# Mutations in a minibinder against formimidoylglutamase

The target was formimidoylglutamase from Pseudomonadota.

Target sequence, possibly a single domain: MTTSDMTVWRGRVDPEPDSDRWHQRVQAYGTDSEKGVVITGFACDAGVARNQGRSGAAEGPTAIRRALAPLAWHRDAPAYDGGDVHCQDDDMERAQATMGQHLARILDAGHLPIVLGGGHEMAFASWSGLSHHLAERERRPIVAIINLDAHFDLRDPSHVRSSGTPFTQIAEDCAQRRWPFRYACLGVSQAANTRALFQRAERLKVLVRQDHEFRDEHIHAIKRDVQRLVTSCDHVYLSIDMDVFPASDAPGVSAPAARGVALSHLEPILECLRTSGKLRLIDIAEVNPSHDIDQRTARLAARLIHQLTRPSLGNPA

Starting binder sequence: MSPEERLREAAERLEEAIERGEYDAYSDEEVLRLLIIQREAYRAGDDAASDELLEAIQRFLDERDR

Predicted complex (target, then binder):
Amino acid sequence: MTTSDMTVWRGRVDPEPDSDRWHQRVQAYGTDSEKGVVITGFACDAGVARNQGRSGAAEGPTAIRRALAPLAWHRDAPAYDGGDVHCQDDDMERAQATMGQHLARILDAGHLPIVLGGGHEMAFASWSGLSHHLAERERRPIVAIINLDAHFDLRDPSHVRSSGTPFTQIAEDCAQRRWPFRYACLGVSQAANTRALFQRAERLKVLVRQDHEFRDEHIHAIKRDVQRLVTSCDHVYLSIDMDVFPASDAPGVSAPAARGVALSHLEPILECLRTSGKLRLIDIAEVNPSHDIDQRTARLAARLIHQLTRPSLGNPA
Amino acid sequence: MSPEERLREAAERLEEAIERGEYDAYSDEEVLRLLIIQREAYRAGDDAASDELLEAIQRFLDERDR
């Protein structure tokens, strides 16, 4: 069990009843914890460096916690801090394996892990945890992998594994397990993805929605695509790369998006996933405090956590 | 009729709808029900019939939305 540093969970305390904030309610994660949400960090950006990006995302987990701490608490179920996995000696693969083991234990205990990143290489760590958990319990699980991202992250991993390769690595693992690979990449920038990447997405039968498609008149059709994918699957893994948002909203990333997708256009999709009853793991990638402005990106990430963990009317996950 | 035969019949009806251009033959709700059936068949080990139905559903949706 990773040890939690609870010092970040501090802030304003209002004396009025029902005025709690996250910092007052988040507890250190333990082996006998009541089912809830476990916030845990992947403090690694070695994969971003390997992918020739701008380093700094290793500090994202701390920045996100600081942004989440003052938010108003509206949950009935508990939330915990599961600590961080750090990357030593630029050993991305060890960090991914350690995080995977940590996440599998959280999942085995019946919690919803929310993984704070880190470079998007974290997606393979998240997958490792989820796939290990499922393989011990099910013969033929079907996981909808939903990535909100300006990039496919489908680069060829044969020479170098990086922040740009995790979903190809997941596809390879699905093939080895004889599990279907059900990947949706929503918010894709044609300008940021080569023809070779689009061709790989086609061969892998990826559900693709490009950034310019996220308009009011198309949101219902996009939501229907997601609903059909989720209906055909048993479990949902949601990965949110903060570079899916416009740079004006999320500047603190390795590769800021010129166009991006507005939060208002993603919210119906997030709500569909939250209420599906199938959401098993969430991760938030690419928050880079070194390039952030007024903590905008960290605050947006914390807002997403708040939104995705809102109470349901009688239907907790 | 066996579960496998039901899947094949469902796939055949979808292919017939495509051939006839009858894209209002299935509502969004009916498509979701077919996806549930396809998923359950996959979990039961009926891979070939399940894959055939899933492919038919996807072809129907692609042609309808073209």
């Amino acid at each position: 069990m990773t040890t939690s540093d609870m010092t970040v969970w501090r802030g304003r305390v209002d004396p009025e009843p029902d005025s709690d904030r996250w910092h007052q309610r988040v507890q250190a994660y333990g082996t006998d914890s009541e089912k809830g949400v476990v916030i845990t960090g992947f403090a690694c950006d070695a994969g971003v460096a390997r992918n020739q990006g701008r380093s700094g995302a290793a500090e994202g987990p701390t920045a996100i916690r600081r942004a989440l701490a003052p938010l108003a608490w509206h949950r009935d179920a508990p939330a915990y801090d599961g600590g961080d996995v750090h990357c030593q000696d630029d050993d991305m693969e060890r960090a991914q394996a350690t995080m995977g083991q940590h996440l599998a234990r959280i999942l085995d205990a019946g919690h919803l892990p929310i993984v704070l990143g880190g470079g998007h290489e974290m997606a393979f760590a998240s997958w490792s945890g989820l796939s290990h958990h499922l393989a011990e319990r099910e013969r033929r699980p079907i996981v909808a992998i939903i990535n909100l991202d300006a990039h496919f992250d489908l680069r060829d991993p044969s020479h170098v594994r990086s922040s740009g390769t995790p979903f190809t690595q997941i596809a390879e693992d699905c093939a080895q397990r004889r599990w279907p690979f059900r990947y949706a990449c929503l918010g894709v920038s044609q300008a940021a993805n080569t023809r070779a990447l689009f061709q790989r997405a086609e061969r892998l039968k990826v559900l693709v929605r490009q950034d310019h498609e996220f308009r009011d008149e198309h949101i219902h059709a996009i939501k229907r695509d997601v609903q059909r994918l989720v209906t055909s699957c048993d479990h949902v893994y949601l990965s949110i790369d903060m570079d899916v948002f416009p740079a004006s909203d999320a500047p603190g990333v390795s590769a800021p998006a010129a166009r991006g997708v507005a939060l208002s256009h993603l919210e119906p999709i997030l709500e569909c996933l939250r209420t599906s009853g199938k959401l098993r793991l969430i991760d938030i990638a690419e928050v880079n405090p070194s390039h952030d402005i007024d903590q905008r990106t960290a605050r947006l990430a914390a807002r997403l956590i708040h939104q995705l963990t809102r109470p349901s009317l009688g239907n907790p996950a | 009729m066996s579960p496998e035969e039901r899947l094949r019949e469902a796939a055949e009806r979808l292919e017939e709808a495509i051939e006839r251009g009858e894209y209002d033959a299935y509502s969004d709700e009916e498509v979701l029900r077919l996806l549930i059936i396809q998923r359950e068949a996959y979990r039961a080990g009926d891979d070939a019939a399940s894959d055939e139905l899933l492919e038919a559903i996807q072809r129907f949706l692609d042609e309808r939305d073209r």

All structures and effects described here were predicted, and none was measured.

## Binder helix 3

Trial 1 put valine in place of Leu61 in binder helix 3, and predicted binding improved on the starting design. Both side chains rested against target Arg228. With valine, binder Asp65 also formed a salt bridge to that arginine, while coming near the like charge of target Asp225. The shorter side chain may have let the helix settle more favorably against the target. This variant became the parent, the design on which subsequent mutations were made.

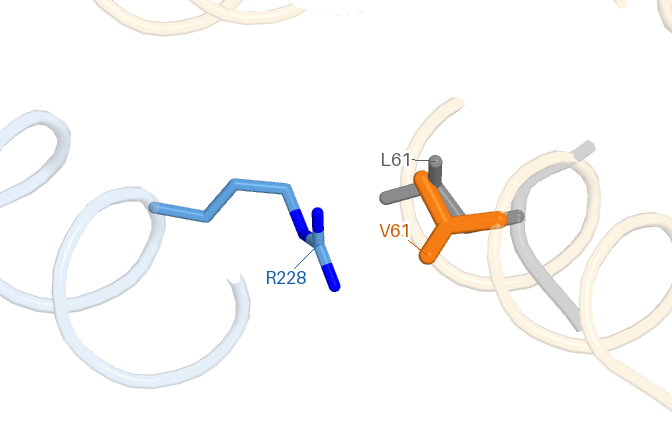
Valine (orange) in place of binder Leu61 (gray), beside target Arg228 (blue). The close-ups each come from a single predicted structure, whose polar contacts are dashed; a bond that most other predictions lack is treated as absent in the text.

Trial 2 examined tyrosine in place of Leu54, also in helix 3. Predicted binding was essentially unaffected. Leucine had only grazed target Arg182, whereas the larger aromatic ring lay against it. The added contact brought no evident benefit, and leucine was kept.

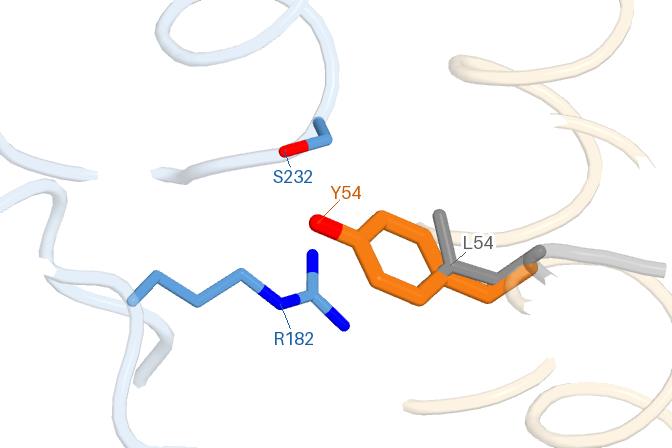
Tyrosine in place of binder Leu54, with target Arg182 and Ser232.

## The contact face of binder helix 2

When trial 3 introduced glutamine in place of Tyr42 and tyrosine in place of Arg43, predicted binding was greatly weakened. In the parent, Tyr42 lay against target Arg140, Ile142 and Pro180, while Arg43 formed salt bridges with target Glu138 and Asp234. The variant could not be placed reliably on the target. Losing the ring at one position, the positive charge at the next, or both could have been responsible. Neither mutation was retained.

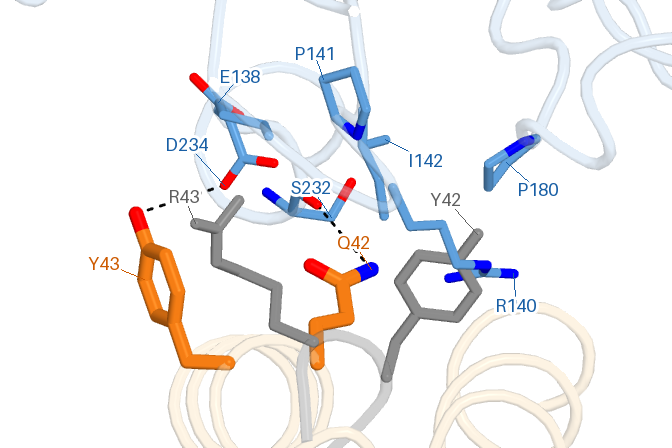
Glutamine and tyrosine in place of binder Tyr42 and Arg43, with target Glu138, Arg140, Ile142, Pro180 and Asp234.

Trial 4 set serine in place of Val31 and glutamine in place of Leu32 against the parent: predicted binding was far weaker. Val31 had only brushed target Arg228, and serine made no lasting contact. Leu32 had spanned target Gln227, Arg228 and Thr231, whereas glutamine reached only Thr231, to which it hydrogen-bonded. Binder Asp65 also lost its salt bridge. The hydrogen bond may have been a poor exchange for nonpolar packing, although the serine could also have destabilized the helix. The pair was discarded.

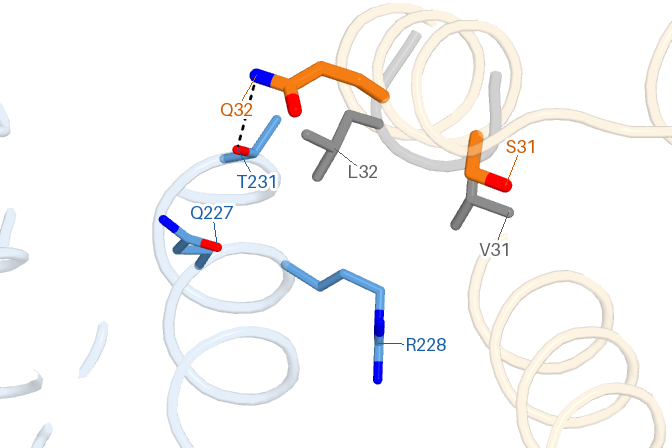
Serine and glutamine in place of binder Val31 and Leu32, with target Gln227, Arg228 and Thr231.

Trial 5, with histidine in place of Leu35 and leucine in place of Ile36, was a large regression from the parent in modelled binding. Histidine kept the contacts with target Arg228 and Ser232 and added Thr231, which residue 36 also continued to touch. Binder Asp65 again lost its salt bridge. A polar ring may have suited this surface less well than leucine, but the trial did not separate the two mutations, and both were dropped.

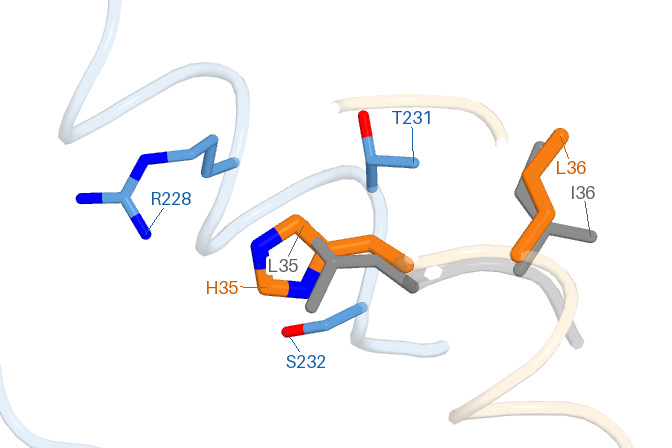
Histidine and leucine in place of binder Leu35 and Ile36, with target Arg228, Thr231 and Ser232.

Trial 6 examined tryptophan in place of Tyr42, which diminished predicted binding. Tryptophan preserved the contacts with target Arg140, Ile142 and Pro180 and added a hydrogen bond to the Arg140 backbone. However, neighboring binder Arg43 no longer packed against target Asp234. The bulkier ring may have disturbed the fit against these target loops, and the parent kept tyrosine.

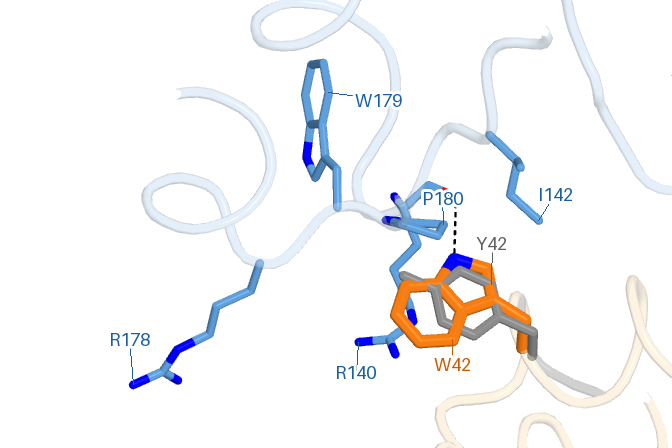
Tryptophan in place of binder Tyr42, with target Arg140, Ile142 and Pro180.

## The target's Arg228 helix and Arg140 loop

When proline was introduced in place of Val61 in trial 7, predicted binding was sharply weakened. Proline scarcely reached target Arg228, against which valine had packed, and the salt bridge from binder Asp65 to that arginine disappeared. Proline lacks the backbone amide hydrogen that a regular helix uses, so it probably distorted this part of helix 3. Valine stayed.

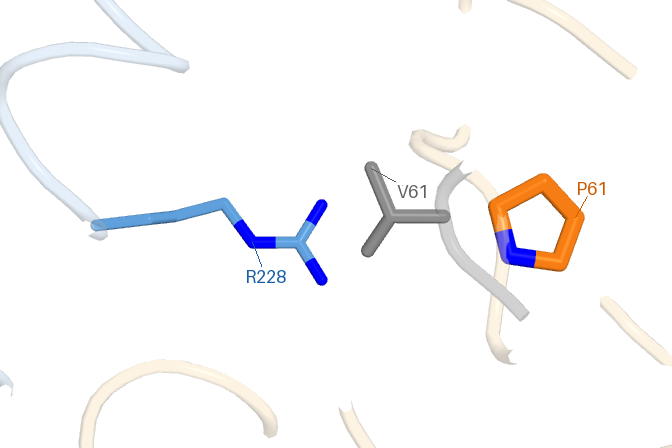
Proline in place of binder Val61, beside target Arg228.

Trial 8 compared glutamate in place of Asp47, in helix 3, with the parent: predicted binding was about equivalent. Either acid formed a salt bridge with target Arg140, suggesting that the site tolerated the extra length. The backbone hydrogen bond from binder Tyr42 to target Arg140 was lost, as was the bridge from binder Asp65 to target Arg228, so neither appeared indispensable. The mutation was not adopted.

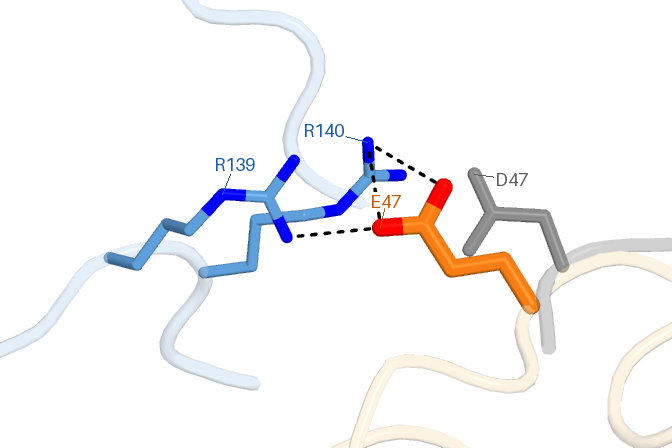
Glutamate in place of binder Asp47, with target Arg139 and Arg140.

Trial 9, with leucine in place of Ile36 on its own, was a regression from the parent in predicted binding. Both isomers sat against target Thr231 from helix 2, and the contacts did not explain the difference. The loss was smaller than in trial 5, implying that histidine at binder position 35 had added a penalty there. Isoleucine was retained.

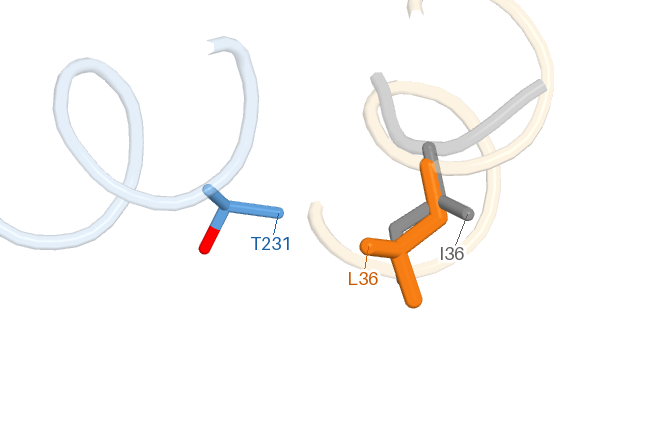
Leucine in place of binder Ile36, beside target Thr231.

Trial 10 examined glutamate in place of Asp28 together with lysine in place of Arg43, at opposite ends of helix 2. Predicted binding was enhanced. Asp28 had formed a salt bridge with target Arg224; the longer glutamate lay along both Arg224 and Arg228 and paired its charge with the latter. Lysine preserved the salt bridges to target Glu138 and Asp234 and added backbone-mediated hydrogen bonds with target Arg139 and Arg140. Greater reach at one end, a closer fit to the loop at the other, or both may have produced the gain. The double mutant became the new parent.

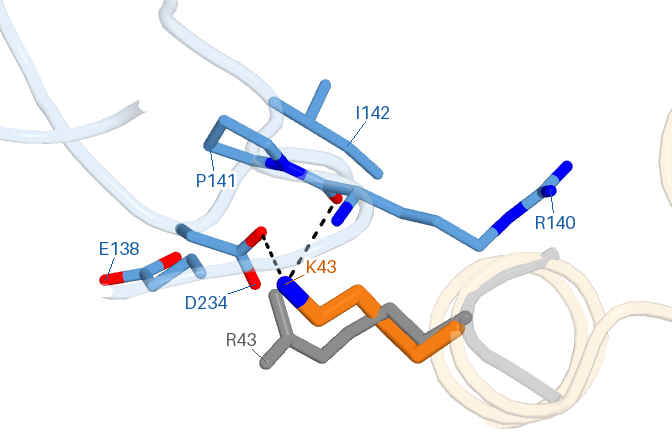
Lysine in place of binder Arg43, with target Glu138, Arg140 and Asp234.

## Target Thr231, Asp234 and the adjoining loops

When trial 11 introduced phenylalanine in place of Leu32 and isoleucine in place of Arg39, both in helix 2, predicted binding was severely weakened. In the parent, Arg39 lay against target Ser232 and Cys233, hydrogen-bonded to the Cys233 backbone and formed a salt bridge with Asp234. No dependable bound arrangement emerged for the variant. An isoleucine side chain cannot make those polar interactions, and phenylalanine may have been too bulky beside target Gln227, Arg228 and Thr231. Their separate effects remained unknown, and both were rejected.

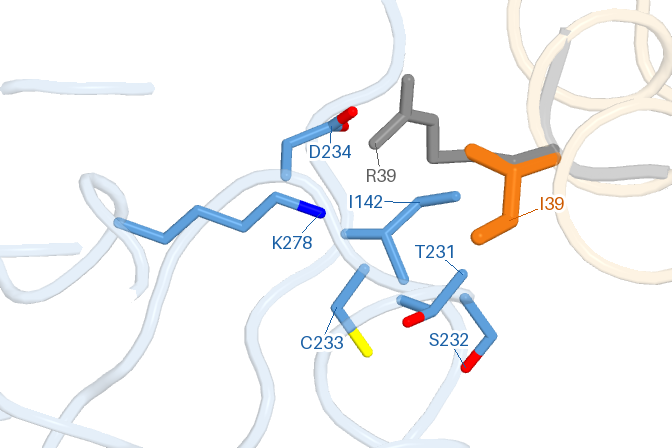
Isoleucine in place of binder Arg39, laid onto the parent's pose, with target Ser232, Cys233, Asp234 and Lys278.

Trial 12 compared alanine in place of Tyr42 and lysine in place of Arg64 with the parent: computed binding was weaker. Alanine gave up the ring's contacts with target Arg140, Ile142 and Pro180 and only skimmed Arg139. Binder Lys43 also lost its bridge to target Glu138. In helix 3, Arg64 had sat near the like charge of target Arg228, whereas lysine made no persistent contact. New salt bridges, from binder Asp47 to target Arg139 and from binder Asp51 to target Arg140, apparently did not compensate. The missing ring was the likelier cause, though it was not isolated. The parent was kept.

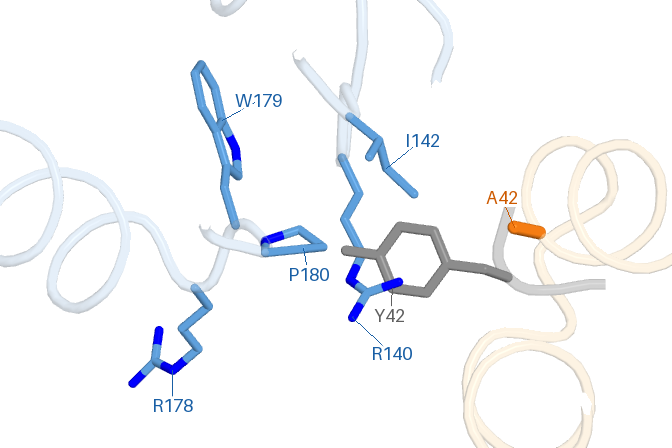
Alanine in place of binder Tyr42, with target Arg140, Ile142 and Pro180.

Trial 13, with aspartate in place of Lys43, was a major regression from the parent in predicted binding. The salt bridges to target Glu138 and Asp234 vanished, leaving only glancing contact with Arg139 and Arg140. Farther along helix 2, binder Leu32, Leu35 and Ile36 lost their packing against target Gln227, Ser232 and Thr231, respectively. The two target acids, which had paired with either arginine or lysine, probably repelled the aspartate and shifted the helix. Lysine remained.

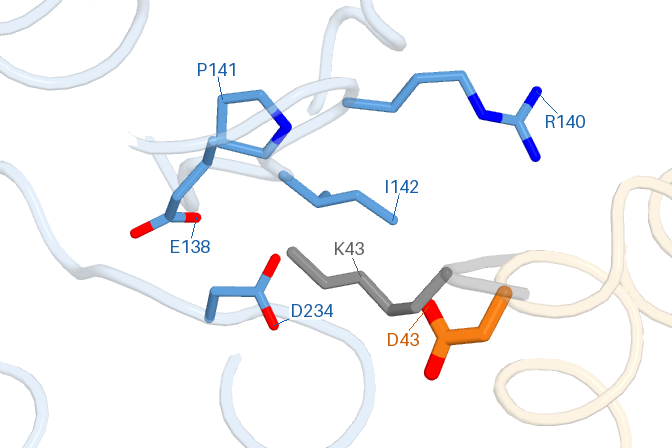
Aspartate in place of binder Lys43, with target Glu138, Arg140 and Asp234.

Trial 14 examined lysine in place of Tyr42, and predicted binding was greatly diminished. Lysine still touched target Ile142 and Pro180 but no longer engaged Arg140. Binder Lys43 lost its links to target Glu138 and the Arg140 backbone, and binder Glu40 came near the like charge of target Asp234. A flexible, positive side chain was probably a poor substitute for a neutral ring among these arginine-rich loops. The mutation was discarded.

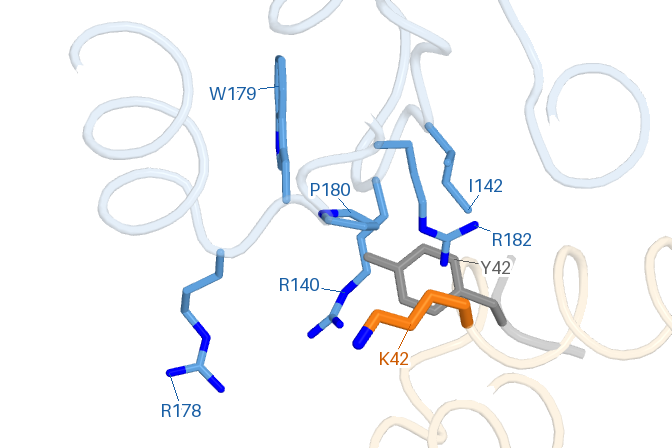
Lysine in place of binder Tyr42, with target Arg140, Ile142, Arg178, Pro180 and Arg182.

## Target Lys205 and the Arg228 helix

When trial 15 introduced glutamine in place of Glu55 in helix 3, predicted binding was left essentially unchanged. The salt bridge with target Lys205 dwindled to a marginal contact, and binder Leu32 lost its packing against target Gln227. That charge pair appeared to contribute little, as is common for salt bridges open to water. The parent kept glutamate.

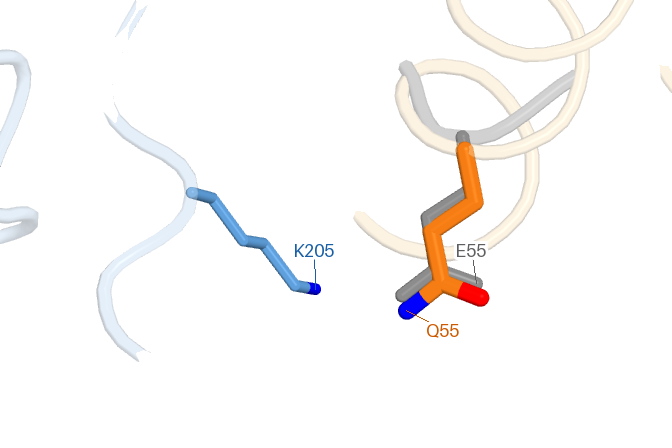
Glutamine in place of binder Glu55, beside target Lys205.

Trial 16 compared aspartate in place of Leu32 and methionine in place of Asp46 with the parent: predicted binding was weaker. Binder position 46, in a loop, had no stable target contact before or after. Asp32 kept contact with target Thr231 and gained a salt bridge to Arg224, but gave up the packing against Gln227 and Arg228. Binder Glu28 likewise gained a bridge to target Arg224 and ceased to pack against Arg228. The extra charge pairs may not have repaid the lost packing, although an effect of methionine could not be excluded. Neither mutation was carried forward.

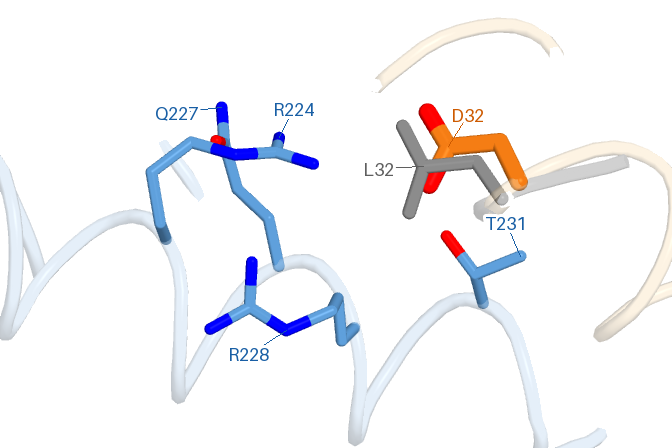
Aspartate in place of binder Leu32, with target Arg224, Gln227, Arg228 and Thr231.

## The whole interface

The best design came from trial 10 and carried glutamate in place of Asp28, lysine in place of Arg43 and valine in place of Leu61. Its predicted binding was far better than that of the starting design, and its interface was modelled with confidence.

Final binder sequence: MSPEERLREAAERLEEAIERGEYDAYSEEEVLRLLIIQREAYKAGDDAASDELLEAIQRFVDERDR

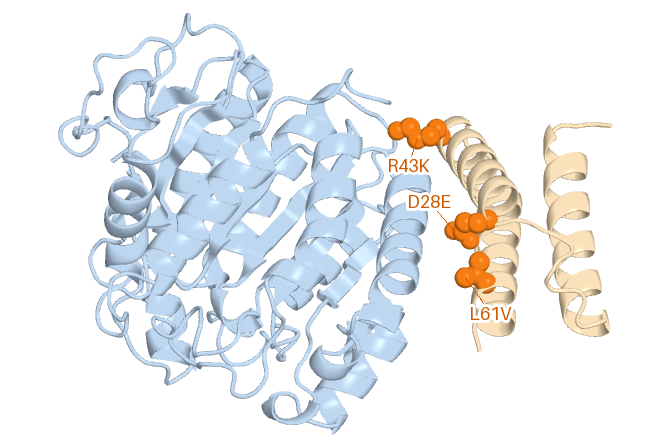
The final complex, with the target in pale blue, the binder in pale orange and the side chains that differ from the start as orange spheres.

The predictions favored an interface carried mainly by binder helix 2. Aliphatic Leu32, Leu35 and Ile36 covered the target helix from Gln227 to Ser232, and Arg39 reached target Cys233 and Asp234, although binder positions 32, 35 and 39 were only changed alongside others. Tyrosine was preferred at binder position 42, against target Arg140, Ile142 and Pro180, and a positive side chain at 43, pairing with target Glu138 and Asp234. Around target Arg228, the predictions favored valine at binder position 61 and glutamate at 28, the latter tested only together with Lys43. The mutations tried at binder positions 47, 54 and 55 made little difference.

The predictions argued most clearly against an acid at binder position 43, lysine at 42 and proline at 61, and also against tryptophan at 42 and leucine at 36. Paired mutations further suggested avoiding polar side chains at 32 and 35, where new contacts did not preserve the predicted binding obtained with leucine.